# A minibinder against a plant cystatin domain

The starting design is a 75-residue minibinder that rests its second and third helices, and the loop between them, on a cystatin domain from Pentapetalae. Every structure and outcome here is computed rather than measured.

Target sequence: MLCDGICGIPGGWQPITNLKDPHVVEIAEFAVTQHNKVAKENLKFESVIKGETQVVAGMNYKLVLAAKDGEAENNYEAVVWEKAWLGYRNLTSFKIVHS

Starting binder: SKEEERRHLRIIADAMRRRGLPVADDPENPVRFKSPRKRLMLRRALRSLRFMSNQGYSEKALEANAEAFAADLQQ

The predicted pose of the binder on its target:
């Protein structure tokens, strides 16, 4: 089976190798900020735990990030679509991850 | 590096060529925009390709991203 980063459809998900890359952190911060605005919450971004990217007329980022909700720290999965050359970002999914 | 940026510029220029967009016959500066907006778009596209290269993406993945950029130039 040939899988050129795309397994049976355009764009497969690929692991992010450098989670400390400033751009990855920036996308995660955007996700938390946008979620807070939409959901009327006050989560405090802490760190990116893991993530994947997908090339889809721009870039999708699927990140597992840690954020504080008051004194409690929770993990969340966020999906952000970005077209960097347009300066465009859209938070398409944000949900708590339960272990 | 200058070599990596030249590679990324070639990838963008090739995508633009495939769409009939103007490309200069100069491998060091094949994409020339007069518009400040398009120059910013190009700078951001190059940073995006650099991010992808730093993450270990294949050339085919870089080409796909450059194709999306070229498509948006026509819009």
């Amino acid at each position: 089976m040939l899988c050129d980063g795309i397994c049976g459809i355009p764009g497969g998900w690929q692991p992010i190798t450098n989670l400390k890359d400033p751009h990855v952190v920036e996308i995660a911060e955007f996700a938390v900020t946008q979620h807070n605005k939409v959901a009327k919450e006050n989560l405090k971004f802490e760190s990116v735990i893991k993530g994947e990217t997908q090339v889809v007329a721009g870039m999708n980022y699927k990140l597992v990030l840690a954020a504080k909700d008051g004194e409690a720290e929770n993990n969340y999965e966020a999906v952000v679509w970005e077209k960097a050359w347009l300066g465009y970002r859209n938070l398409t999914s944000f949900k708590i991850v339960h272990s | 590096s200058k070599e990596e940026e030249r590679r990324h510029l070639r990838i963008i220029a090739d995508a633009m060529r495939r769409r009939g967009l103007p490309v200069a016959d100069d491998p060091e500066n094949p994409v020339r925009f007069k518009s400040p907006r398009k120059r910013l778009m190009l700078r951001r596209a190059l940073r995006s390709l650099r991010f992808m290269s730093n993450q270990g993406y294949s050339e085919k993945a870089l080409e796909a991203n450059a194709e999306a950029f070229a498509a948006d130039l026509q819009q």

The binder's Met41, Arg44 and Ala45 (helix 2) and Asn65, Ala68, Phe69 and Asp72 (helix 3) gather around target Trp85. Further along helix 2, Phe51 lies against target Asp21, His23, Val24 and Tyr61, and Gln55 hydrogen-bonds to target Thr17 and Asn18. In the loop, Tyr57 reaches target Gln14 and Thr53.

Each round mutates the reference, the best design so far. Residues belong to the binder unless marked as the target's.

## The tryptophan site and helix 1

Round 1. What does p.Arg44Ser + p.Ala68Leu do to the starting design?

Result: Predicted affinity falls sharply. Arg44 lay against target Ala84 and Trp85, and Ala68 against target Ala57 and Trp85. The mutant cannot be placed reliably on the target, so its contacts offer no explanation.

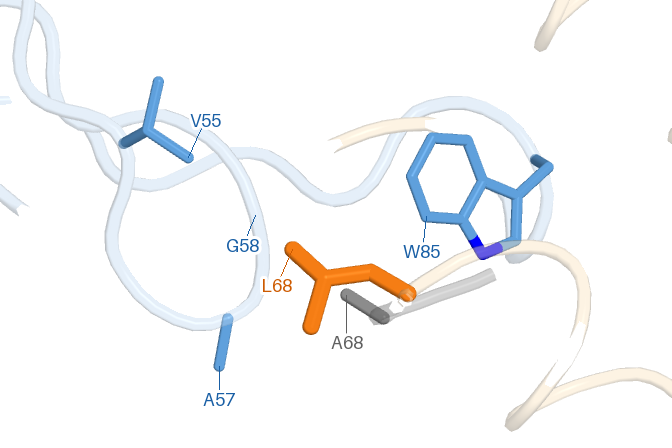
Close-up of p.Ala68Leu, with the old side chain gray, the new one orange, and target Val55, Ala57, Gly58 and Trp85 blue. Here and below, any dashes link polar atoms that lie close in one sampled model; the description keeps to bonds found in a majority of the models.

Round 2. Does reversing a charge on helix 1, with p.Arg7Glu, matter?

Result: The prediction is essentially unchanged, and the reference stays. Neither side chain makes lasting contact with the target.

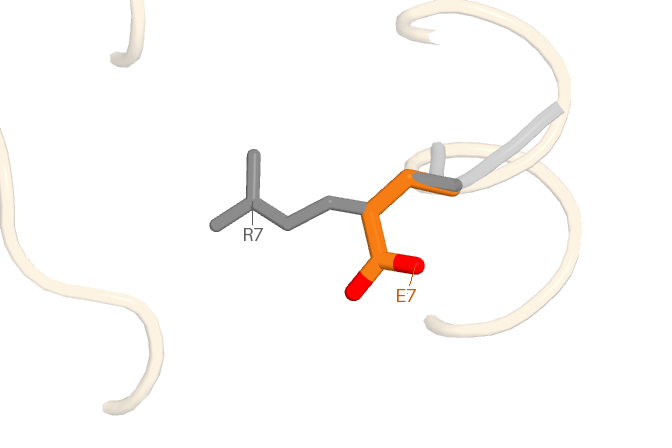
Close-up of p.Arg7Glu, with no target residue near enough to draw.

Round 3. How does p.Arg44Leu fare alone?

Result: It brings a predicted gain and becomes the reference. Leucine covers target Ala84 and Trp85 as arginine did, without the charge. Elsewhere, Tyr57 reaches target Val55, Asn65 bonds to the backbone of target Gly58, and Gln55 trades its hydrogen bond to target Asn18 for one to target Gln14. The gain may come from this resettling.

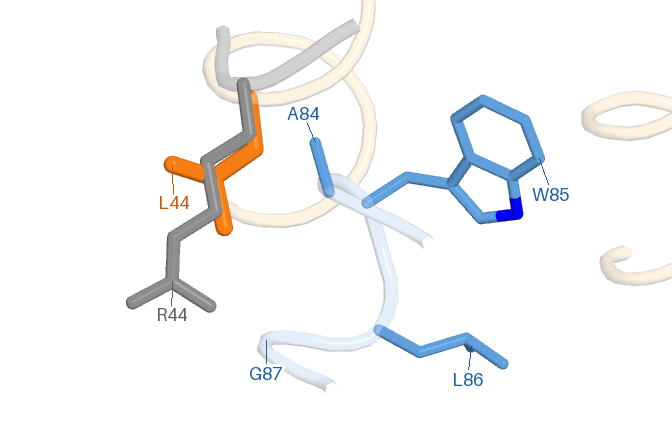
Close-up of p.Arg44Leu beside target Ala84, Trp85, Leu86 and Gly87.

Round 4. What follows from p.Leu44Ala + p.Ala68Arg?

Result: The calculation strongly disfavors the pair. Ala44 keeps leucine's partners, but Arg68 loses target Ala57, and Asn65 parts from target Gly58. A long side chain at 68 may push helix 3 away.

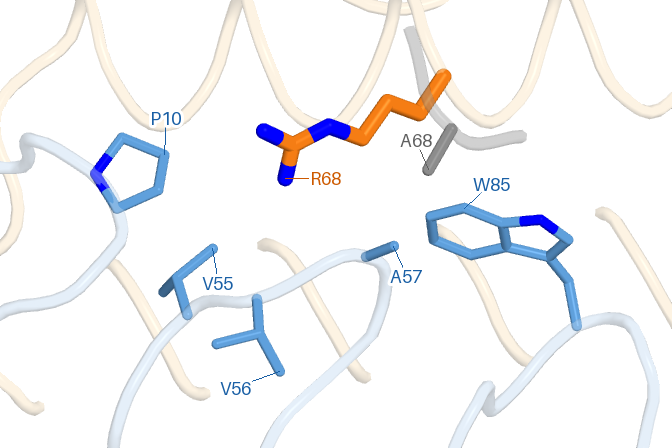
Close-up of p.Ala68Arg beside target Pro10, Val55, Val56, Ala57 and Trp85.

Round 5. What about p.His8Gln, on helix 1?

Result: The score is about level, and the mutation is not kept. Position 8 stays off the interface with either residue.

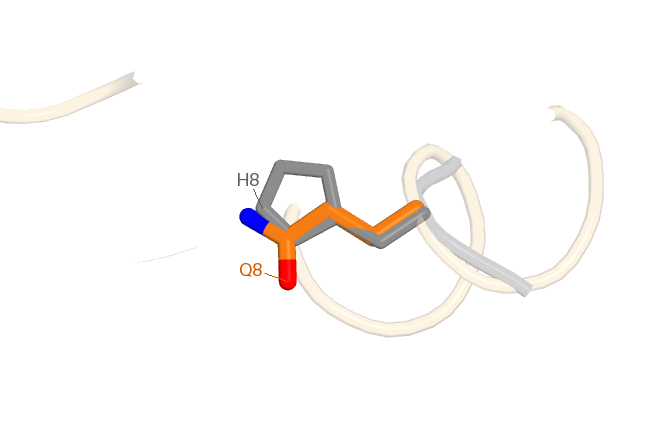
Close-up of p.His8Gln, with no target residue in drawing range.

## The binder's loop and helix 2

Round 6. How does p.Ala45Met + p.Tyr57Leu compare?

Result: Predicted affinity rises, and both mutations enter the reference. Met45 offers target Trp85 a longer nonpolar side chain. Leu57 keeps target Gln14 but gives up tyrosine's packing on target Gly8, Val55 and Met59 and its hydrogen bonds to target Thr53. Ala61 now meets target Val55, Leu44 leaves target Ala84, and Gln55 switches back from target Gln14 to Asn18. Neither mutation can be credited alone.

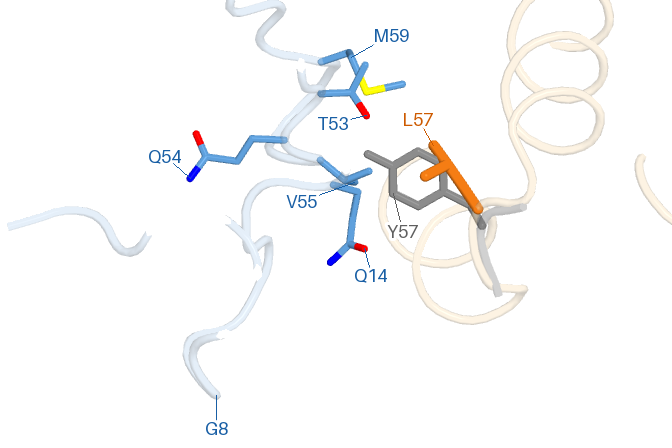
Close-up of p.Tyr57Leu among target Gly8, Gln14, Thr53, Gln54, Val55 and Met59.

Round 7. What happens when p.Leu57Phe returns a ring to the loop?

Result: This is a predicted loss. Phenylalanine adds target Thr53, Val55 and Met59 to leucine's contact, yet Ala61 loses target Val55, and Gln55 again swaps target Asn18 for Gln14. The ring seems to gain its packing at its neighbors' expense.

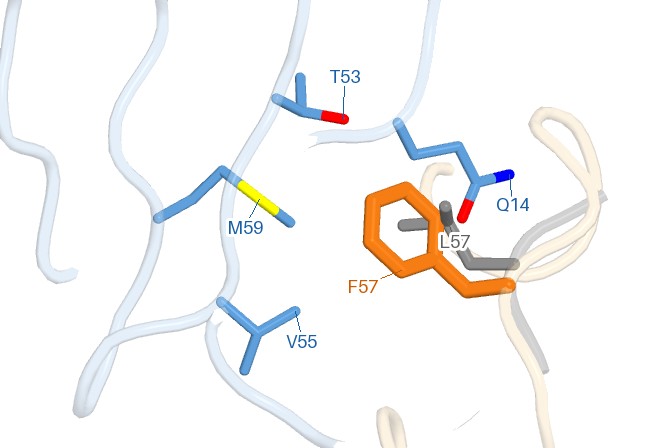
Close-up of p.Leu57Phe beside target Gln14, Thr53, Val55 and Met59.

Round 8. Where does p.Ser48Asp + p.Leu57Ala lead?

Result: The design is inferior by the score. Ser48, on helix 2, only grazed target Ala84. Aspartate rests on it but sits near the like charge of target Glu82, while Ala57 no longer reaches target Gln14. Repulsion, lost packing or both could be responsible.

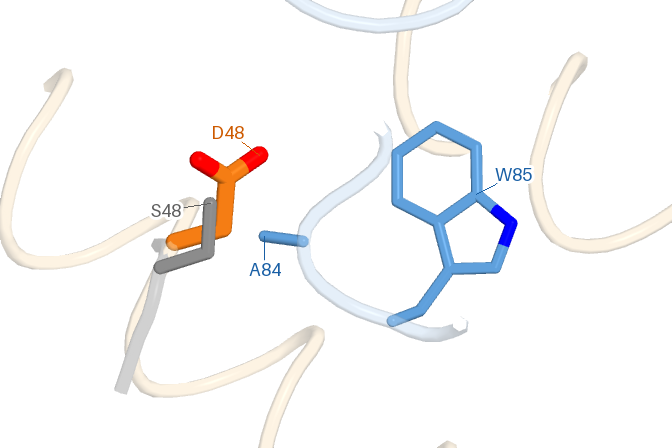
Close-up of p.Ser48Asp near target Ala84 and Trp85.

## The faces of helices 2 and 3

Round 9. What comes of p.Leu44Ala + p.Phe51Gln?

Result: Predicted affinity falls steeply. Ala44 only brushes target Ala84 and Trp85. Gln51 retains just target His23 from the patch phenylalanine covered, and Gln55 loses its bonds to target Thr17. The ring may help hold that stretch of helix in place.

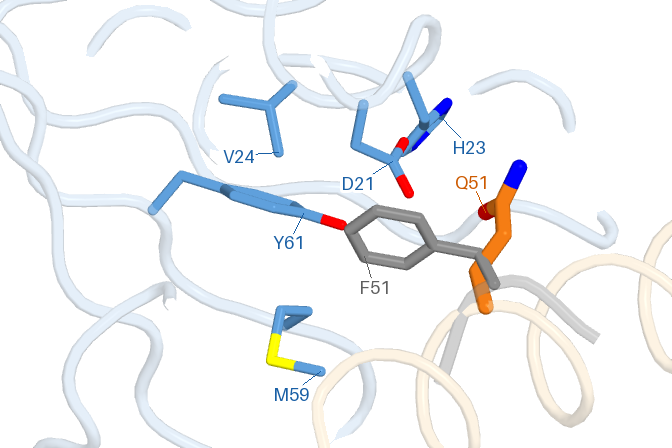
Close-up of p.Phe51Gln beside target Asp21, His23, Val24, Met59 and Tyr61.

Round 10. How does helix 3 respond to p.Ala68Ser + p.Asp72Met?

Result: The predicted loss is large. Ser68 keeps alanine's partners. Met72 still touches target Trp85 but cannot replace aspartate's hydrogen bond to it or its salt bridge with target Lys83. Ala61 and Asn65 also lose contacts, suggesting a wider shift.

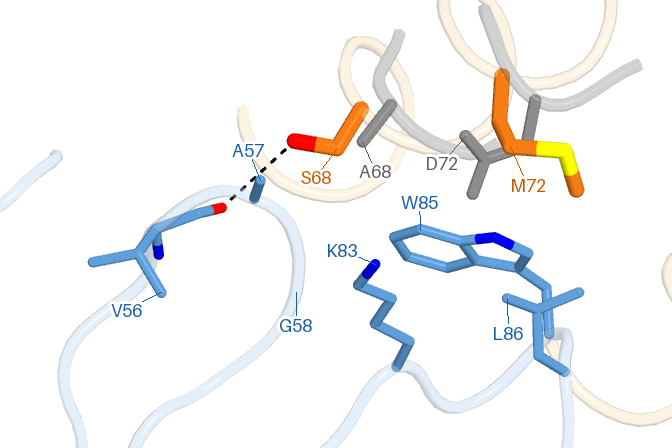
Close-up of p.Ala68Ser + p.Asp72Met with target Val56, Ala57, Gly58, Lys83, Trp85 and Leu86.

Round 11. What if p.Met41Lys + p.Ala68Asp introduces charges?

Result: This pair is heavily disfavored by the calculation. Both positions keep their partners, including target Trp85, but Asp72 loses its salt bridge and hydrogen bond. Burying charge against a largely nonpolar surface is probably costly.

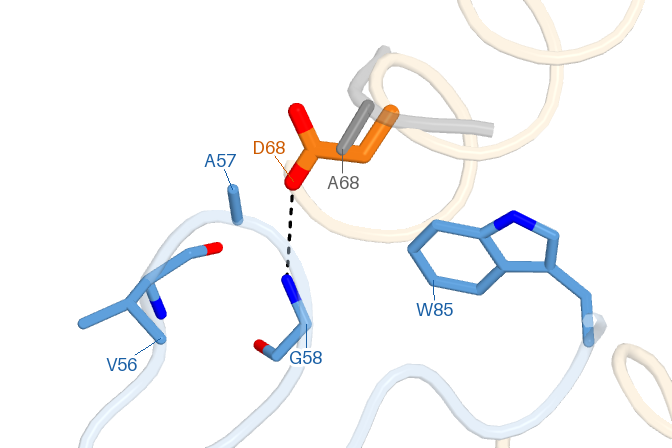
Close-up of p.Ala68Asp beside target Val56, Ala57, Gly58 and Trp85.

Round 12. What does p.Ala68Gly do by itself?

Result: Predicted affinity falls. Glycine hardly reaches target Ala57 and Trp85, and Ala61 loses target Val55. Alanine's methyl group likely fills a small space here, and glycine also tends to destabilize helices.

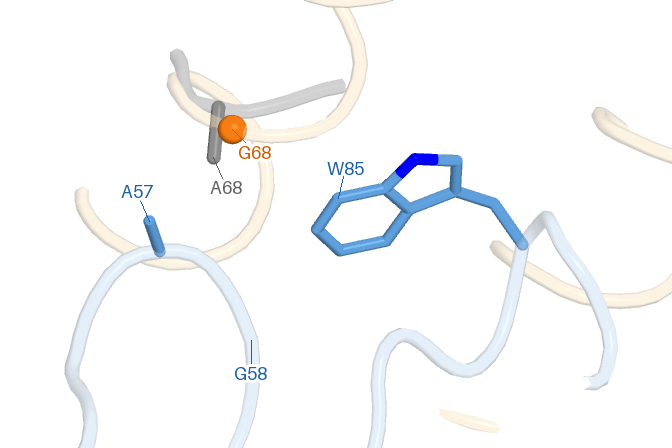
Close-up of p.Ala68Gly beside target Ala57, Gly58 and Trp85.

Round 13. How is p.Phe51Arg + p.Ala61Val judged?

Result: It is far inferior by the score. Val61 touches target Val55 as alanine did. Arg51, like glutamine before it, holds only target His23, and Gln55 loses its bonds to target Thr17 and Asn18. The repeated pattern points to the missing ring, though neither round isolates it.

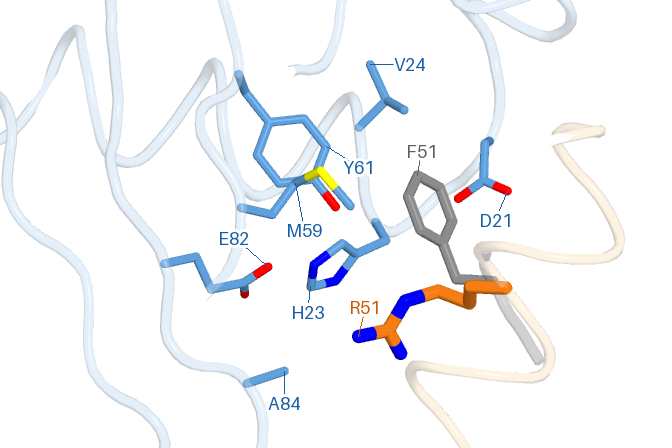
Close-up of p.Phe51Arg with target Asp21, His23, Val24, Met59, Tyr61, Glu82 and Ala84.

Round 14. What is the effect of two valines, p.Leu44Val + p.Phe69Val?

Result: A large predicted loss follows. Position 44 moves from target Trp85 to Ala84, and Ala61 loses target Val55. Val69 still meets the tryptophan, presumably covering less than phenylalanine did. Valine's branched shape also suits helices poorly.

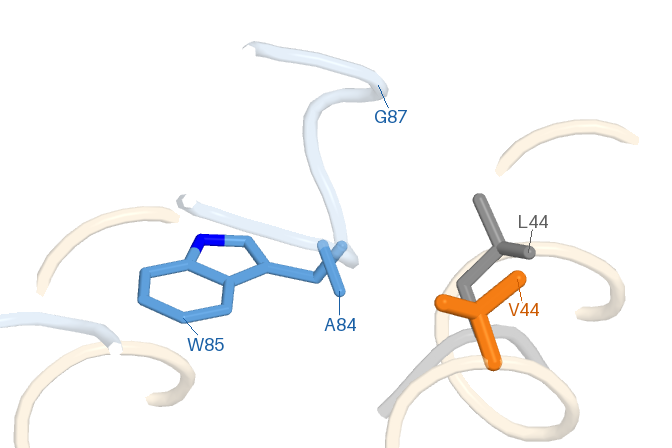
Close-up of p.Leu44Val beside target Ala84, Trp85 and Gly87.

Round 15. And two aromatics, p.Met41Tyr + p.Ala68Trp?

Result: Predicted affinity falls a long way. Tyr41 keeps target Trp85 and adds target Leu86, while Trp68 keeps alanine's partners. The contacts do not explain the loss, although crowding at 68 is plausible.

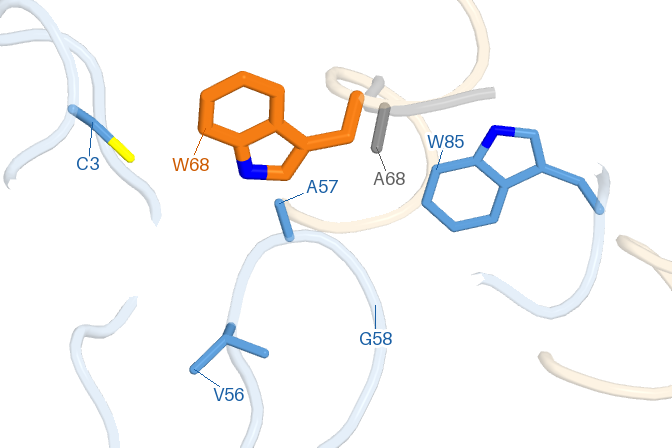
Close-up of p.Ala68Trp with target Cys3, Val56, Ala57, Gly58 and Trp85.

Round 16. How does p.Leu44Val + p.Gln55Met turn out?

Result: The calculation disfavors it. Val44 keeps target Trp85 and adds target Ala84. Met55 leans on target Ile16 but forfeits glutamine's hydrogen bonds to target Thr17 and Asn18, likely a poor trade beside a polar loop.

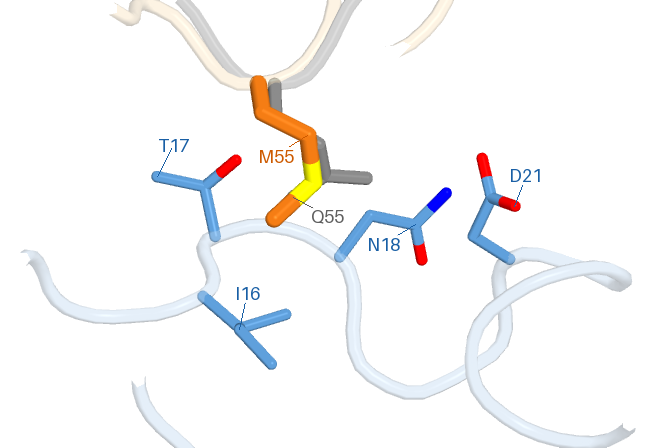
Close-up of p.Gln55Met beside target Ile16, Thr17, Asn18 and Asp21.

Round 17. What does p.Leu44Arg + p.Ala61Gln bring?

Result: Predicted affinity rises, and both mutations are kept. Arg44 spans target Ala84 and Trp85 again. Where Ala61 touched only target Val55, glutamine also reaches target Gly8 and Ile9 and hydrogen-bonds to target Gln14. Since leucine outscored arginine in round 3, Gln61 is the likelier source of the gain, but it was not tried alone.

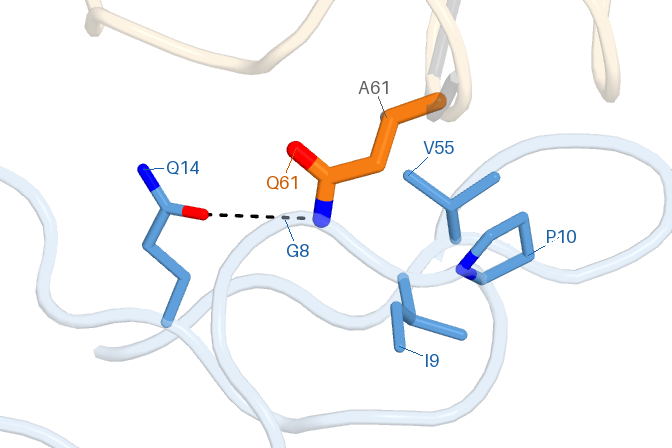
Close-up of p.Ala61Gln among target Gly8, Ile9, Pro10, Gln14 and Val55.

## The whole interface

The round 17 design is the overall best, far superior to the start by the score, with a confidently predicted interface. Position 44 is arginine again, so the net change is p.Ala45Met + p.Tyr57Leu + p.Ala61Gln.

Final binder: SKEEERRHLRIIADAMRRRGLPVADDPENPVRFKSPRKRLMLRRMLRSLRFMSNQGLSEKQLEANAEAFAADLQQ

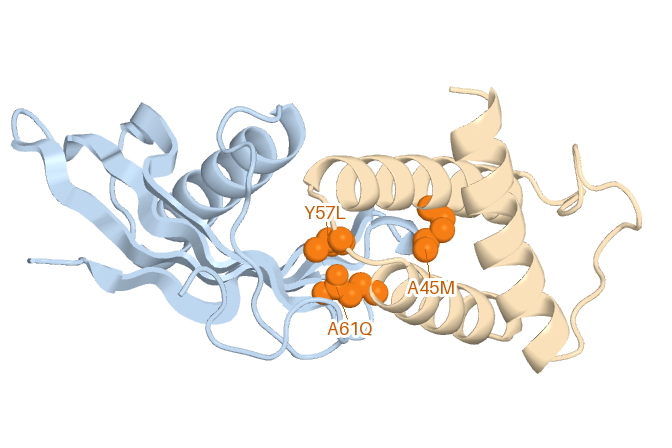
The final complex, target pale blue and binder pale orange, with side chains that differ from the start as orange spheres.

The predictions favor enclosing target Trp85 with methionines at 41 and 45, phenylalanine at 69, and a long side chain, leucine or arginine, at 44. Position 68 appears to need alanine: glycine lost ground alone, and every larger residue came with a large predicted loss, though always alongside another mutation.

Away from the tryptophan, they favor an aromatic ring at 51 over target His23, Val24 and Tyr61, and leucine over phenylalanine at 57. They also favor polar side chains with matching partners: Gln55 for target Thr17 and Asn18, Gln61 for target Gln14, Asn65 for the backbone of target Gly58, and Asp72 for target Lys83 and Trp85.

The calculations argue for avoiding bulk or charge at 68, polar replacements at 51, methionine at 55 or 72, and possibly an acid near target Glu82.